The target was a DUF1735 domain-containing protein from an unclassified Lutibacter, possibly just one domain of it. Its site was a stretch of strands rich in aromatic side chains, bordered by short helices and loops.

Target sequence: MRYLKYISIFLISFLIKSCTKDVDFDQIDDASIKTEYISTLVYFNLTATNFLDEFNNEITSIGDIIDAPISDESQDYLEKIEFTIITENSFDRDFLVQIAFFDKNNTLIYTLQPDVYIPANTTTLTTIIEIPETDIDVIYNTEYFGFILSLLPSSDGSVISNSDTSTLNLKSSAKLFFNFRKI

Starting binder sequence: DDDEDDEIEEILEKAIRIFKKLDEAQKKRKSSGGDFFAYEDDESVSEEAKSAIQSLEELLERKREKKARRQ

Structure prediction before any mutation:
């Protein structure tokens, strides 16, 4: 049994080394480095009471704004952003997520398209949205990210009960694609 | 030659600086969560970000070692 533990540790170490070898070091000698940075963004886990006011009337829009400035230095090298949004929705209701970028004056400068649609009774749903290289300069003045979550109308006129045990879970990340080179 | 090596070193230093600033911004967001939104560390995402910085630092170290051996 002890030797089996050591064999497992050795194999895991070997696999970790293999993963780190995926970086192509030959591109460094061309005086440019194409590489990626991935960051977590918004996470939430919401329940029925998050969508109800004190009188049990539905709250149909929830939003928050996050400090997320893009530095002047990053602008020269940032080529593309890829957002990954992973949702689970056990409510018998549809939701919509809108993701927006604002400047320092709280002026809307960009919205991700398409909006993220979250169907009722859906297990894990992965949505990938891109800000392509042709649009990336529009967001250079970003100071804030905004996440706006909408509870869409029910198909049968029903409303969320305060005893509903359903949840809406969202995880998000951004992958920033850089080309670091002499400019 | 030496000019190209200096340019590559500067590029690597800049990339590392930018990625470290992104990492600091992510950590700051995690500590400032609101009523509805939080910023949970996704272990796989965090490990990928750390690996990217480490890879760039290893490349910079190798470039500096190579330059030192020539001098």
């Amino acid at each position: 049994m002890r030797y089996l533990k050591y064999i497992s540790i050795f194999l895991i170490s070997f696999l970790i080394k293999s993963c780190t070898k995926d970086v192509d070091f030959d591109q460094i000698d061309d005086a440019s480095i194409k590489t990626e940075y991935i960051s977590t963004l918004v996470y939430f886990n919401l329940t029925a009471t998050n969508f109800l006011d004190e009188f049990n009337n539905e709250i149909t829009s929830i939003g928050d704004i996050i400090d997320a400035p893009i530095s002047d230095e990053s602008q020269d090298y940032l080529e593309k952003i890829e957002f990954t949004i992973i949702t689970e929705n056990s409510f018998d209701r549809d939701f919509l997520v809108q993701i927006a970028f604002f400047d320092k004056n709280n002026t809307l400068i960009y919205t991700l398209q398409p909006d993220v649609y979250i169907p009722a009774n859906t297990t894990t749903l992965t949505t990938i949205i891109e800000i392509p290289e042709t649009d990336i300069d529009v967001i250079y003045n970003t100071e804030y990210f905004g996440f706006i979550l909408s509870l869409l109308p029910s198909s049968d006129g029903s409303v969320i009960s305060n005893s509903d045990t359903s949840t809406l879970n969202l995880k998000s990340s951004a992958k920033l694609f850089f080309n670091f080179r002499k400019i | 030659d030496d000019d190209e090596d200096d340019e590559i070193e500067e590029i690597l230093e800049k990339a590392i600086r930018i990625f470290k600033k992104l990492d600091e911004a992510q950590k700051k967001r995690k500590s400032s969560g609101g009523d509805f939104f939080a910023y949970e560390d996704d272990e796989s995402v965090s490990e990928e970000a750390k690996s990217a910085i480490q890879s760039l630092e290893e490349l910079l170290e190798r470039k500096r070692e190579k330059k030192a051996r020539r001098q």

The binder was a 71-residue minibinder with two helices joined by a long loop. All structures and binding outcomes here were computed, not measured. Every swap was made in the binder, and each mutant was built on and compared with the template, meaning the best design so far.

## Mutant 1: I11→W and L22→M

Both positions lay in the first helix. I11 packed against target I33, F180 and R181, and L22 against target Y37, L176 and F178. The binder bearing these swaps was predicted to engage the target less tightly than the template.

W11 added target Y77 and K182, but binder E7 lost K182 and M22 missed L176. The bulky indole may have crowded its surroundings, though the pair did not isolate it.

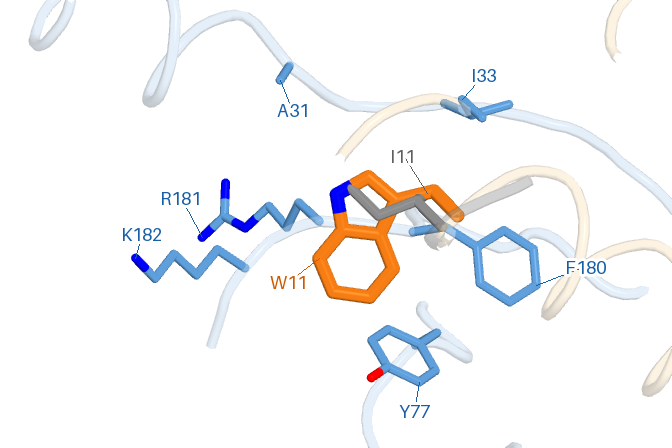
I11→W near target I33, Y77, F180 and K182, with the old side chain gray, the new one orange and target residues blue. Dashes in these pictures mark polar contacts in a single prediction; the description keeps to bonds found in a majority of the models.

## Mutant 2: F19→Y and E40→V

F19, in the first helix, lay against target T35, E36, Y37, F178 and F180, while loop residue E40 touched target Y43. Given these swaps, the mutant was expected to fall short of the template.

Y19 kept that packing and hydrogen-bonded to target T35 and the E36 backbone, and V40 still touched Y43. However, binder D23 lost a hydrogen bond to target Y37. The new hydroxyl perhaps did not repay the cost of leaving water.

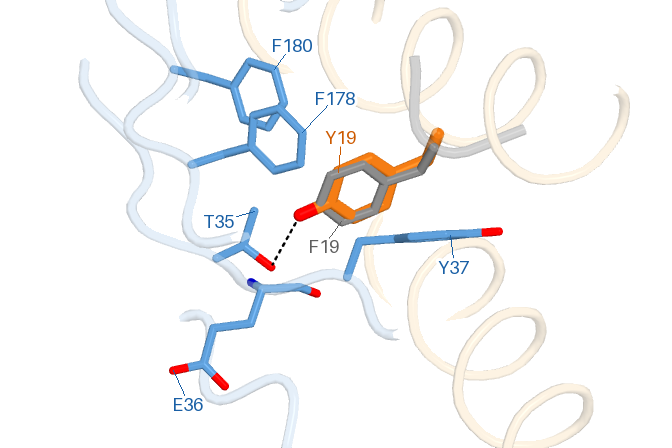
F19→Y with target T35, E36, Y37, F178 and F180.

## Mutant 3: I18→R and E40→L

I18 sat in the first helix among target E73, S74, Y77, F178 and F180, and E40 rested on target Y43. Modelling the pair suggested poorer binding.

L40 kept Y43. R18 hydrogen-bonded to target S71 and S74 but retained only F180 of its packing partners, and binder R17 lost its salt bridge to target E73. A charged side chain probably suited this aromatic patch poorly.

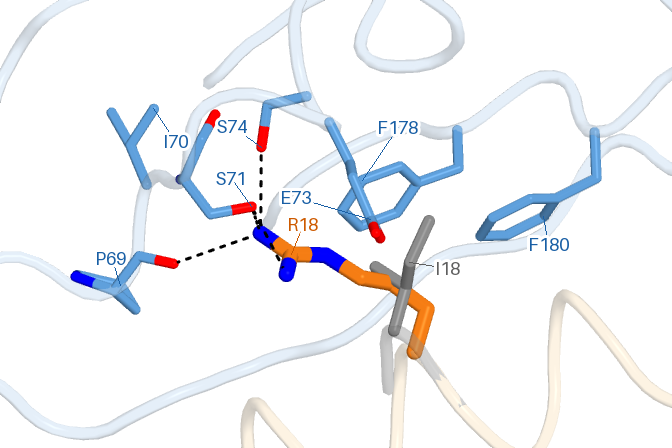
I18→R with target S71, E73, S74, F178 and F180.

## Mutant 4: I18→D and L56→I

I18's aromatic patch was probed again, along with L56, a second-helix residue that only grazed target I33. This binder was predicted to hold the target far less tightly than the template.

No reliable bound structure emerged, so there were no contacts to inspect. The likelier culprit was aspartate, which would put a negative charge beside target E73 and remove hydrophobic packing.

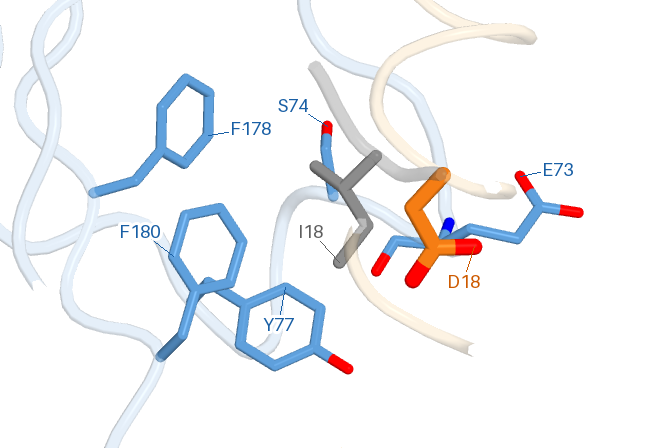
I18→D with target E73, S74, Y77, F178 and F180.

## Mutant 5: I11→N and D41→E

I11 leaned on target I33, F180 and R181, whereas D41, in the loop, had no consistent partner. With these swaps, the mutant was expected to surpass the template, and it became the new one.

N11 kept the packing and hydrogen-bonded to the backbone of target A31, while E41 brushed target T40. Binder K14 gained a hydrogen bond to the target R181 backbone. A small amide plausibly suited these target loops better than isoleucine or tryptophan, although E41 may have contributed.

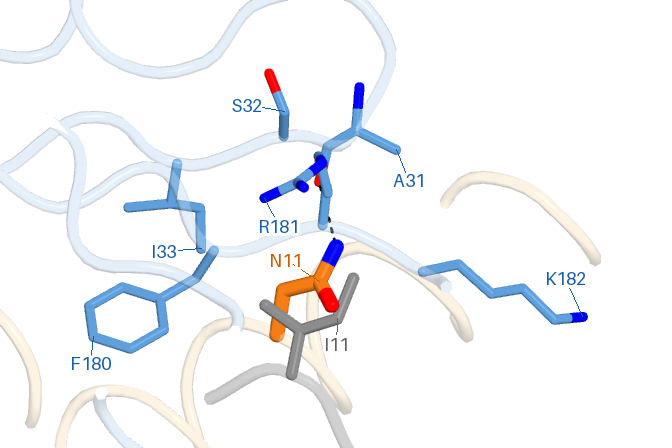
I11→N with target A31, I33, F180 and R181.

## Mutant 6: I8→M and Q26→D

In the first helix, I8 touched target A31, and Q26 hydrogen-bonded to target S39 and the T40 backbone. The calculation suggested essentially unchanged binding, so the template stayed.

M8 reached target I33 as well. D26 kept S39 and traded T40 for a hydrogen bond to target Y37, so one polar arrangement apparently substituted for another.

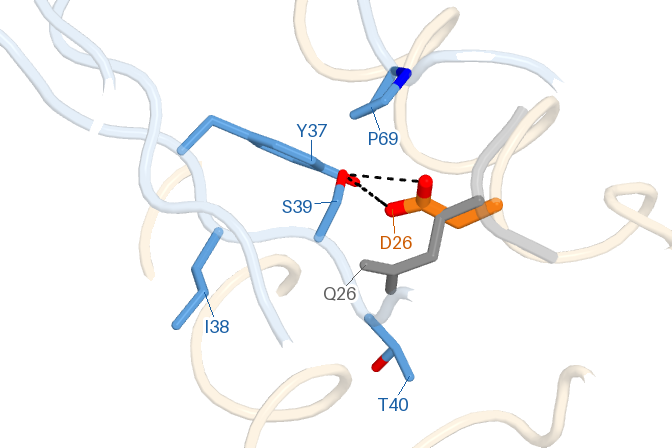
Q26→D with target Y37, S39 and T40.

## Mutant 7: R17→K and L22→M

R17, in the first helix, formed a salt bridge with target E73, and L22 now packed on target Y37 and F178. The binder carrying both swaps was predicted to engage about as tightly as the template.

Lysine preserved the salt bridge and methionine the packing, as one might expect of similar side chains. That made W11 the stronger suspect in mutant 1, although the template had since changed.

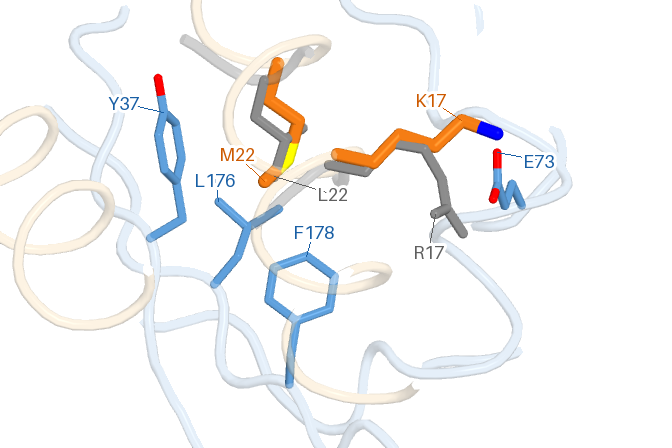
L22→M and R17→K with target Y37, E73, L176 and F178.

## Mutant 8: E41→S and A49→V

E41 made only glancing contact with target T40, and A49, in the second helix, sat against target Y37. Given these swaps, the mutant was expected to bind more weakly than the template.

S41 had no stable partner. V49 still touched Y37, but binder V45 lost target S39 and binder E48 lost target I38. The branched side chain may have nudged the helix off that strand.

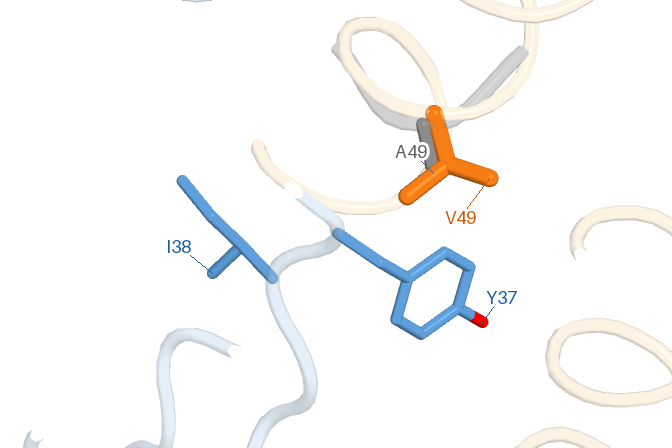
A49→V with target Y37 and I38, the old binder superimposed on the new pose.

## Mutant 9: A49→F and R62→W

A49 faced target Y37, while R62, further along the second helix, made no lasting target contact. Modelling suggested much poorer binding.

W62 found no partner either. F49 touched Y37, but binder V45 and E48 lost the same contacts as with valine. The repeat suggested that position 49 had little spare room, though W62 could have added to the penalty.

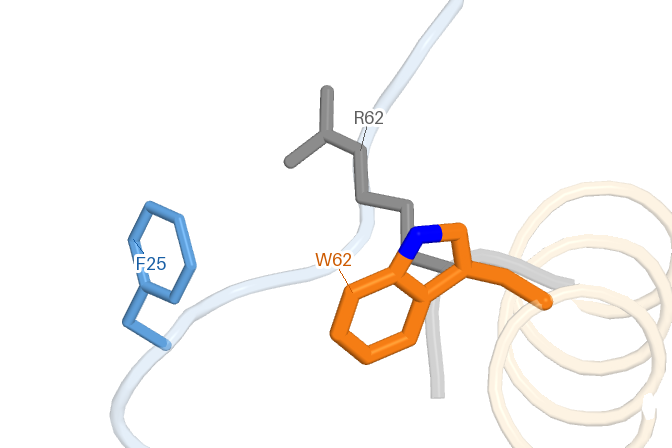
R62→W with target F25.

## Mutant 10: F19→Q and L22→F

F19 spanned target T35, E36, Y37, F178 and F180, and L22 shared Y37 and F178. The binder bearing these swaps was predicted to engage less tightly than the template.

The pose shifted. F22 added target P69, I70, S74 and L176, while Q19 hydrogen-bonded to T35 but gave up E36 and F180. Extra packing at 22 seemingly could not replace the ring at 19, or itself forced the shift.

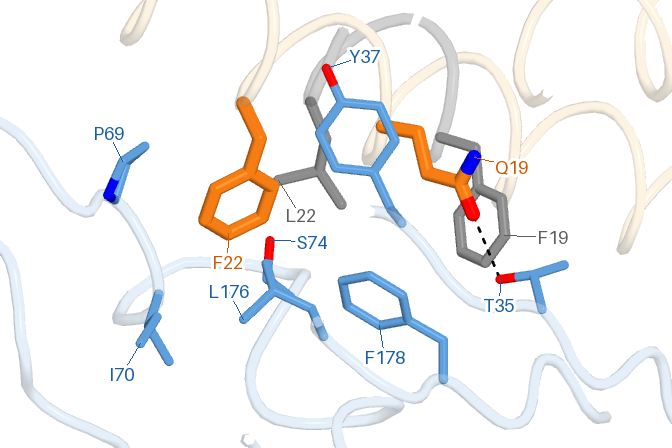
L22→F and F19→Q with target T35, Y37, P69, I70, S74, L176 and F178.

## Mutant 11: I18→F and L56→E

I18 nestled against target E73, Y77, F178 and F180, and L56 skimmed target I33 and T35. This mutant was expected to fall far short of the template.

The prediction gave no trustworthy pose. Since a hydrophobic ring fared poorly at 18, as charged residues had, shape probably mattered too. Still, E56 put a charge near a nonpolar target residue and could have shared the blame.

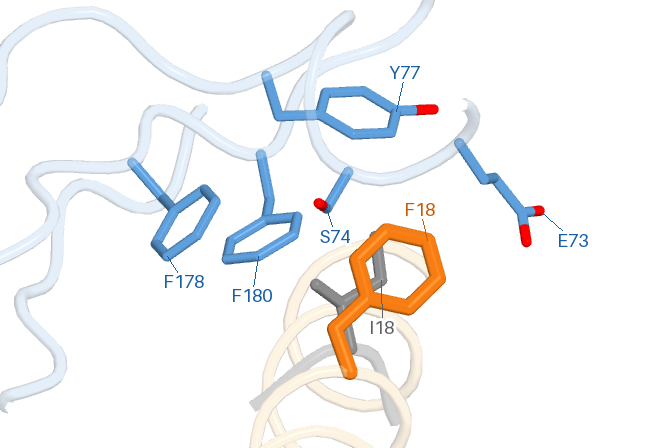
I18→F with target E73, S74, Y77, F178 and F180.

## Mutant 12: E4→Q and R17→S

E4, near the start of the first helix, lightly touched target D30 and A31, while R17 paired with target E73. Computed binding was about the same, and the template was kept.

Q4 hydrogen-bonded to the target Q27 backbone, and S17 had no regular contact. The salt bridge was apparently dispensable, unless Q4 offset its loss.

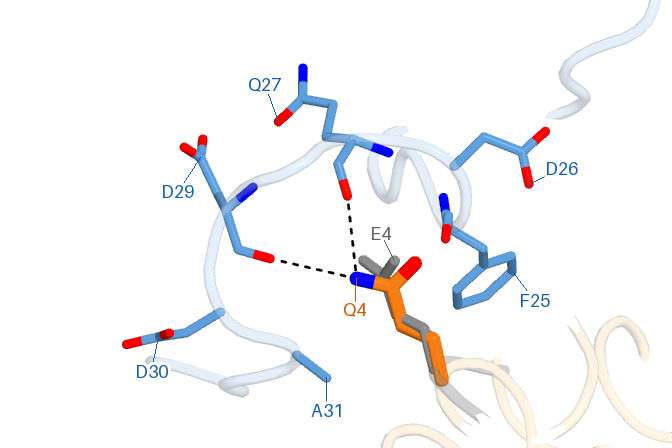
E4→Q with target Q27, D30 and A31.

## Mutant 13: E4→D and S55→R

E4 lay at the fringe by target D30 and A31, and S55, in the second helix, had no settled partner. The resulting binder was predicted to engage about as tightly as the template.

Neither D4 nor R55 made steady contact, so both positions were probably too peripheral to matter much.

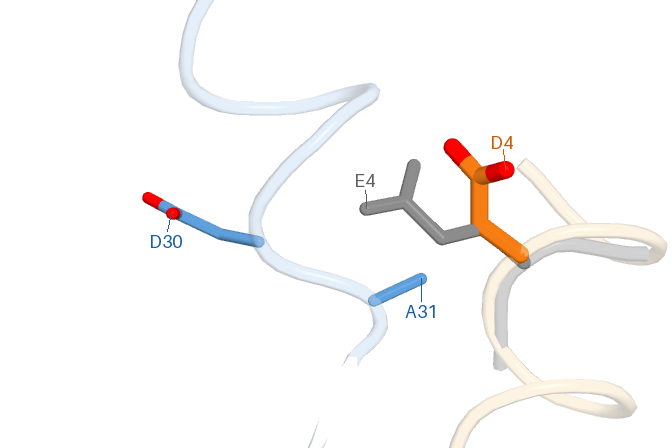
E4→D with target D30 and A31.

## Mutant 14: L59→Q and K66→E

Late in the second helix, L59 packed on target F25, while K66 had no consistent contact. Given these swaps, the mutant was expected to outdo the template, and it took over that role.

Neither new residue held on to the target, and binder E4 now sat near the like-charged target D30. The contacts did not explain the gain.

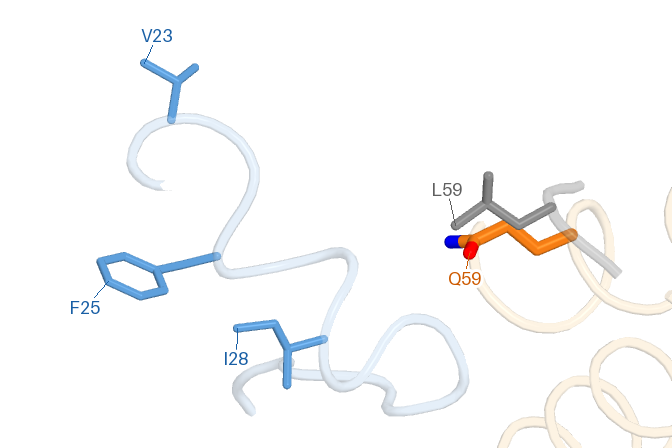
L59→Q with target V23, F25 and I28.

## Mutant 15: A15→V and K21→P

Within the first helix, A15 sat against target F180 and K21 just reached target E73. The calculation suggested far poorer binding.

V15 added target I33 and P21 had no steady partner, while binder Q26 lost its hydrogen bond to target S39. Proline lacks the backbone NH a helix needs and may have distorted this one, though valine could also have crowded F180.

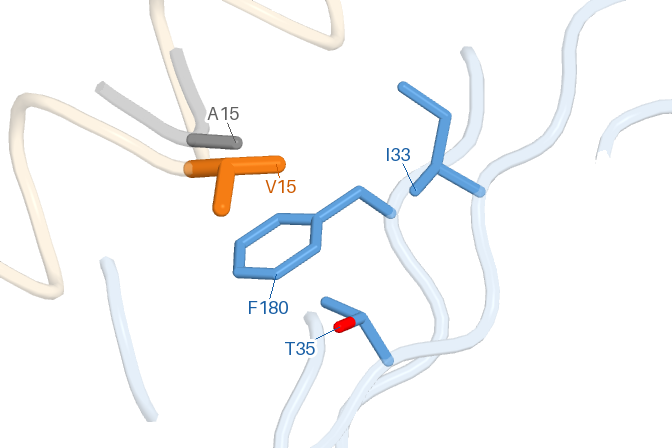
A15→V with target I33, T35 and F180.

## Mutant 16: A25→F and Q26→D

A25, late in the first helix, had no regular partner, and Q26 hydrogen-bonded to target S39 and the T40 backbone. This binder was predicted to engage roughly as tightly as the template, which stayed.

F25 on the binder packed against target D67, A68 and P69, and D26 again bonded to target Y37 and S39. Added contact at this rim apparently bought little.

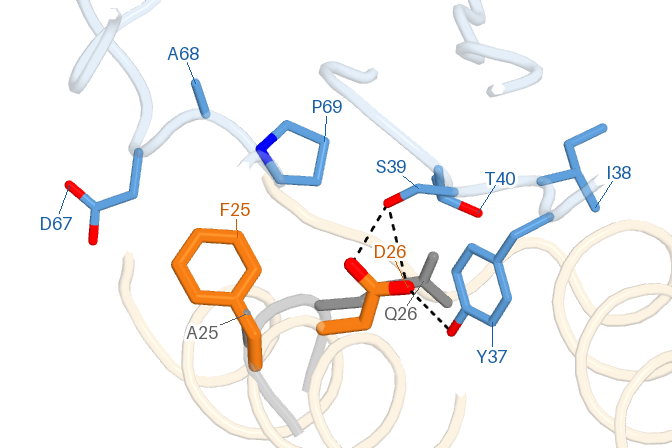
Q26→D and A25→F with target Y37, S39, T40, D67, A68 and P69.

## Mutant 17: D3→E and E4→L

At the binder's N-terminal end, D3 made no stable contact and E4 lay close to the negative charge of target D30. The mutant was expected to equal the template, and was not carried forward.

E3 stayed unengaged, while L4 packed on target D30 and A31. Removing the like-charge pairing brought no clear benefit, perhaps because water already screened it.

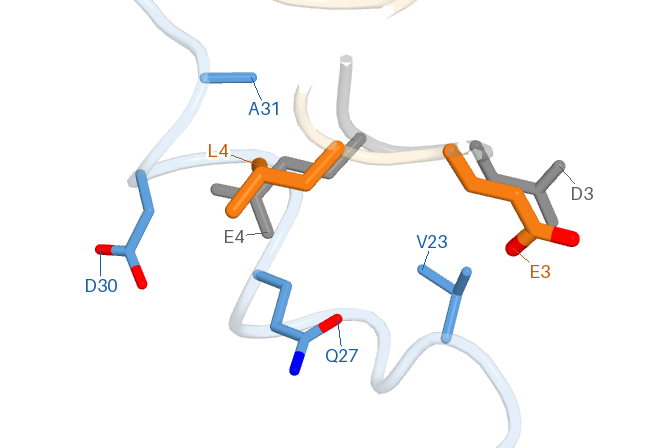
E4→L and D3→E with target V23, Q27, D30 and A31.

## The best design and what the target favored

Mutant 14 was the overall best, carrying I11→N, D41→E, L59→Q and K66→E. Its interface was confidently modelled, and its predicted binding was far better than the starting design's.

Final binder sequence: DDDEDDEIEENLEKAIRIFKKLDEAQKKRKSSGGDFFAYEEDESVSEEAKSAIQSLEEQLERKREEKARRQ

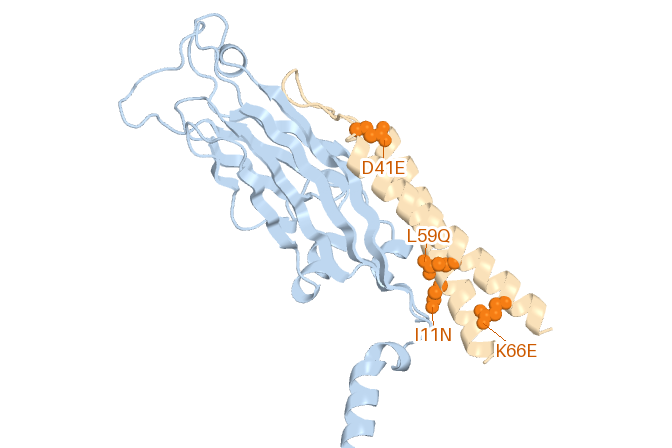
The final complex, with the target pale blue, the binder pale orange and side chains that differ from the start as orange spheres.

The predictions favored a hydrophobic core on the first helix, with binder I18, F19 and L22 covering the patch formed by target Y37, Y77, F178 and F180. Every replacement at 18 or 19 came in a poorer mutant, whereas 22 tolerated methionine. Alanine was preferred at binder 15 and 49, against target F180 and Y37. Since all swaps came in pairs, these preferences remained inferences.

Around that core, the models favored a small amide at binder 11 by the target A31 backbone, and a hydrogen-bonding glutamine or aspartate at 26 by target S39. Binder F36 and F37 in the loop and V45 in the second helix added packing but were never varied. Binder positions 4, 17 and 55 looked permissive. The things to avoid, by these predictions, were charge or extra bulk at 18, added polarity at 19, larger residues at 11, 15 and 49, and proline inside the first helix.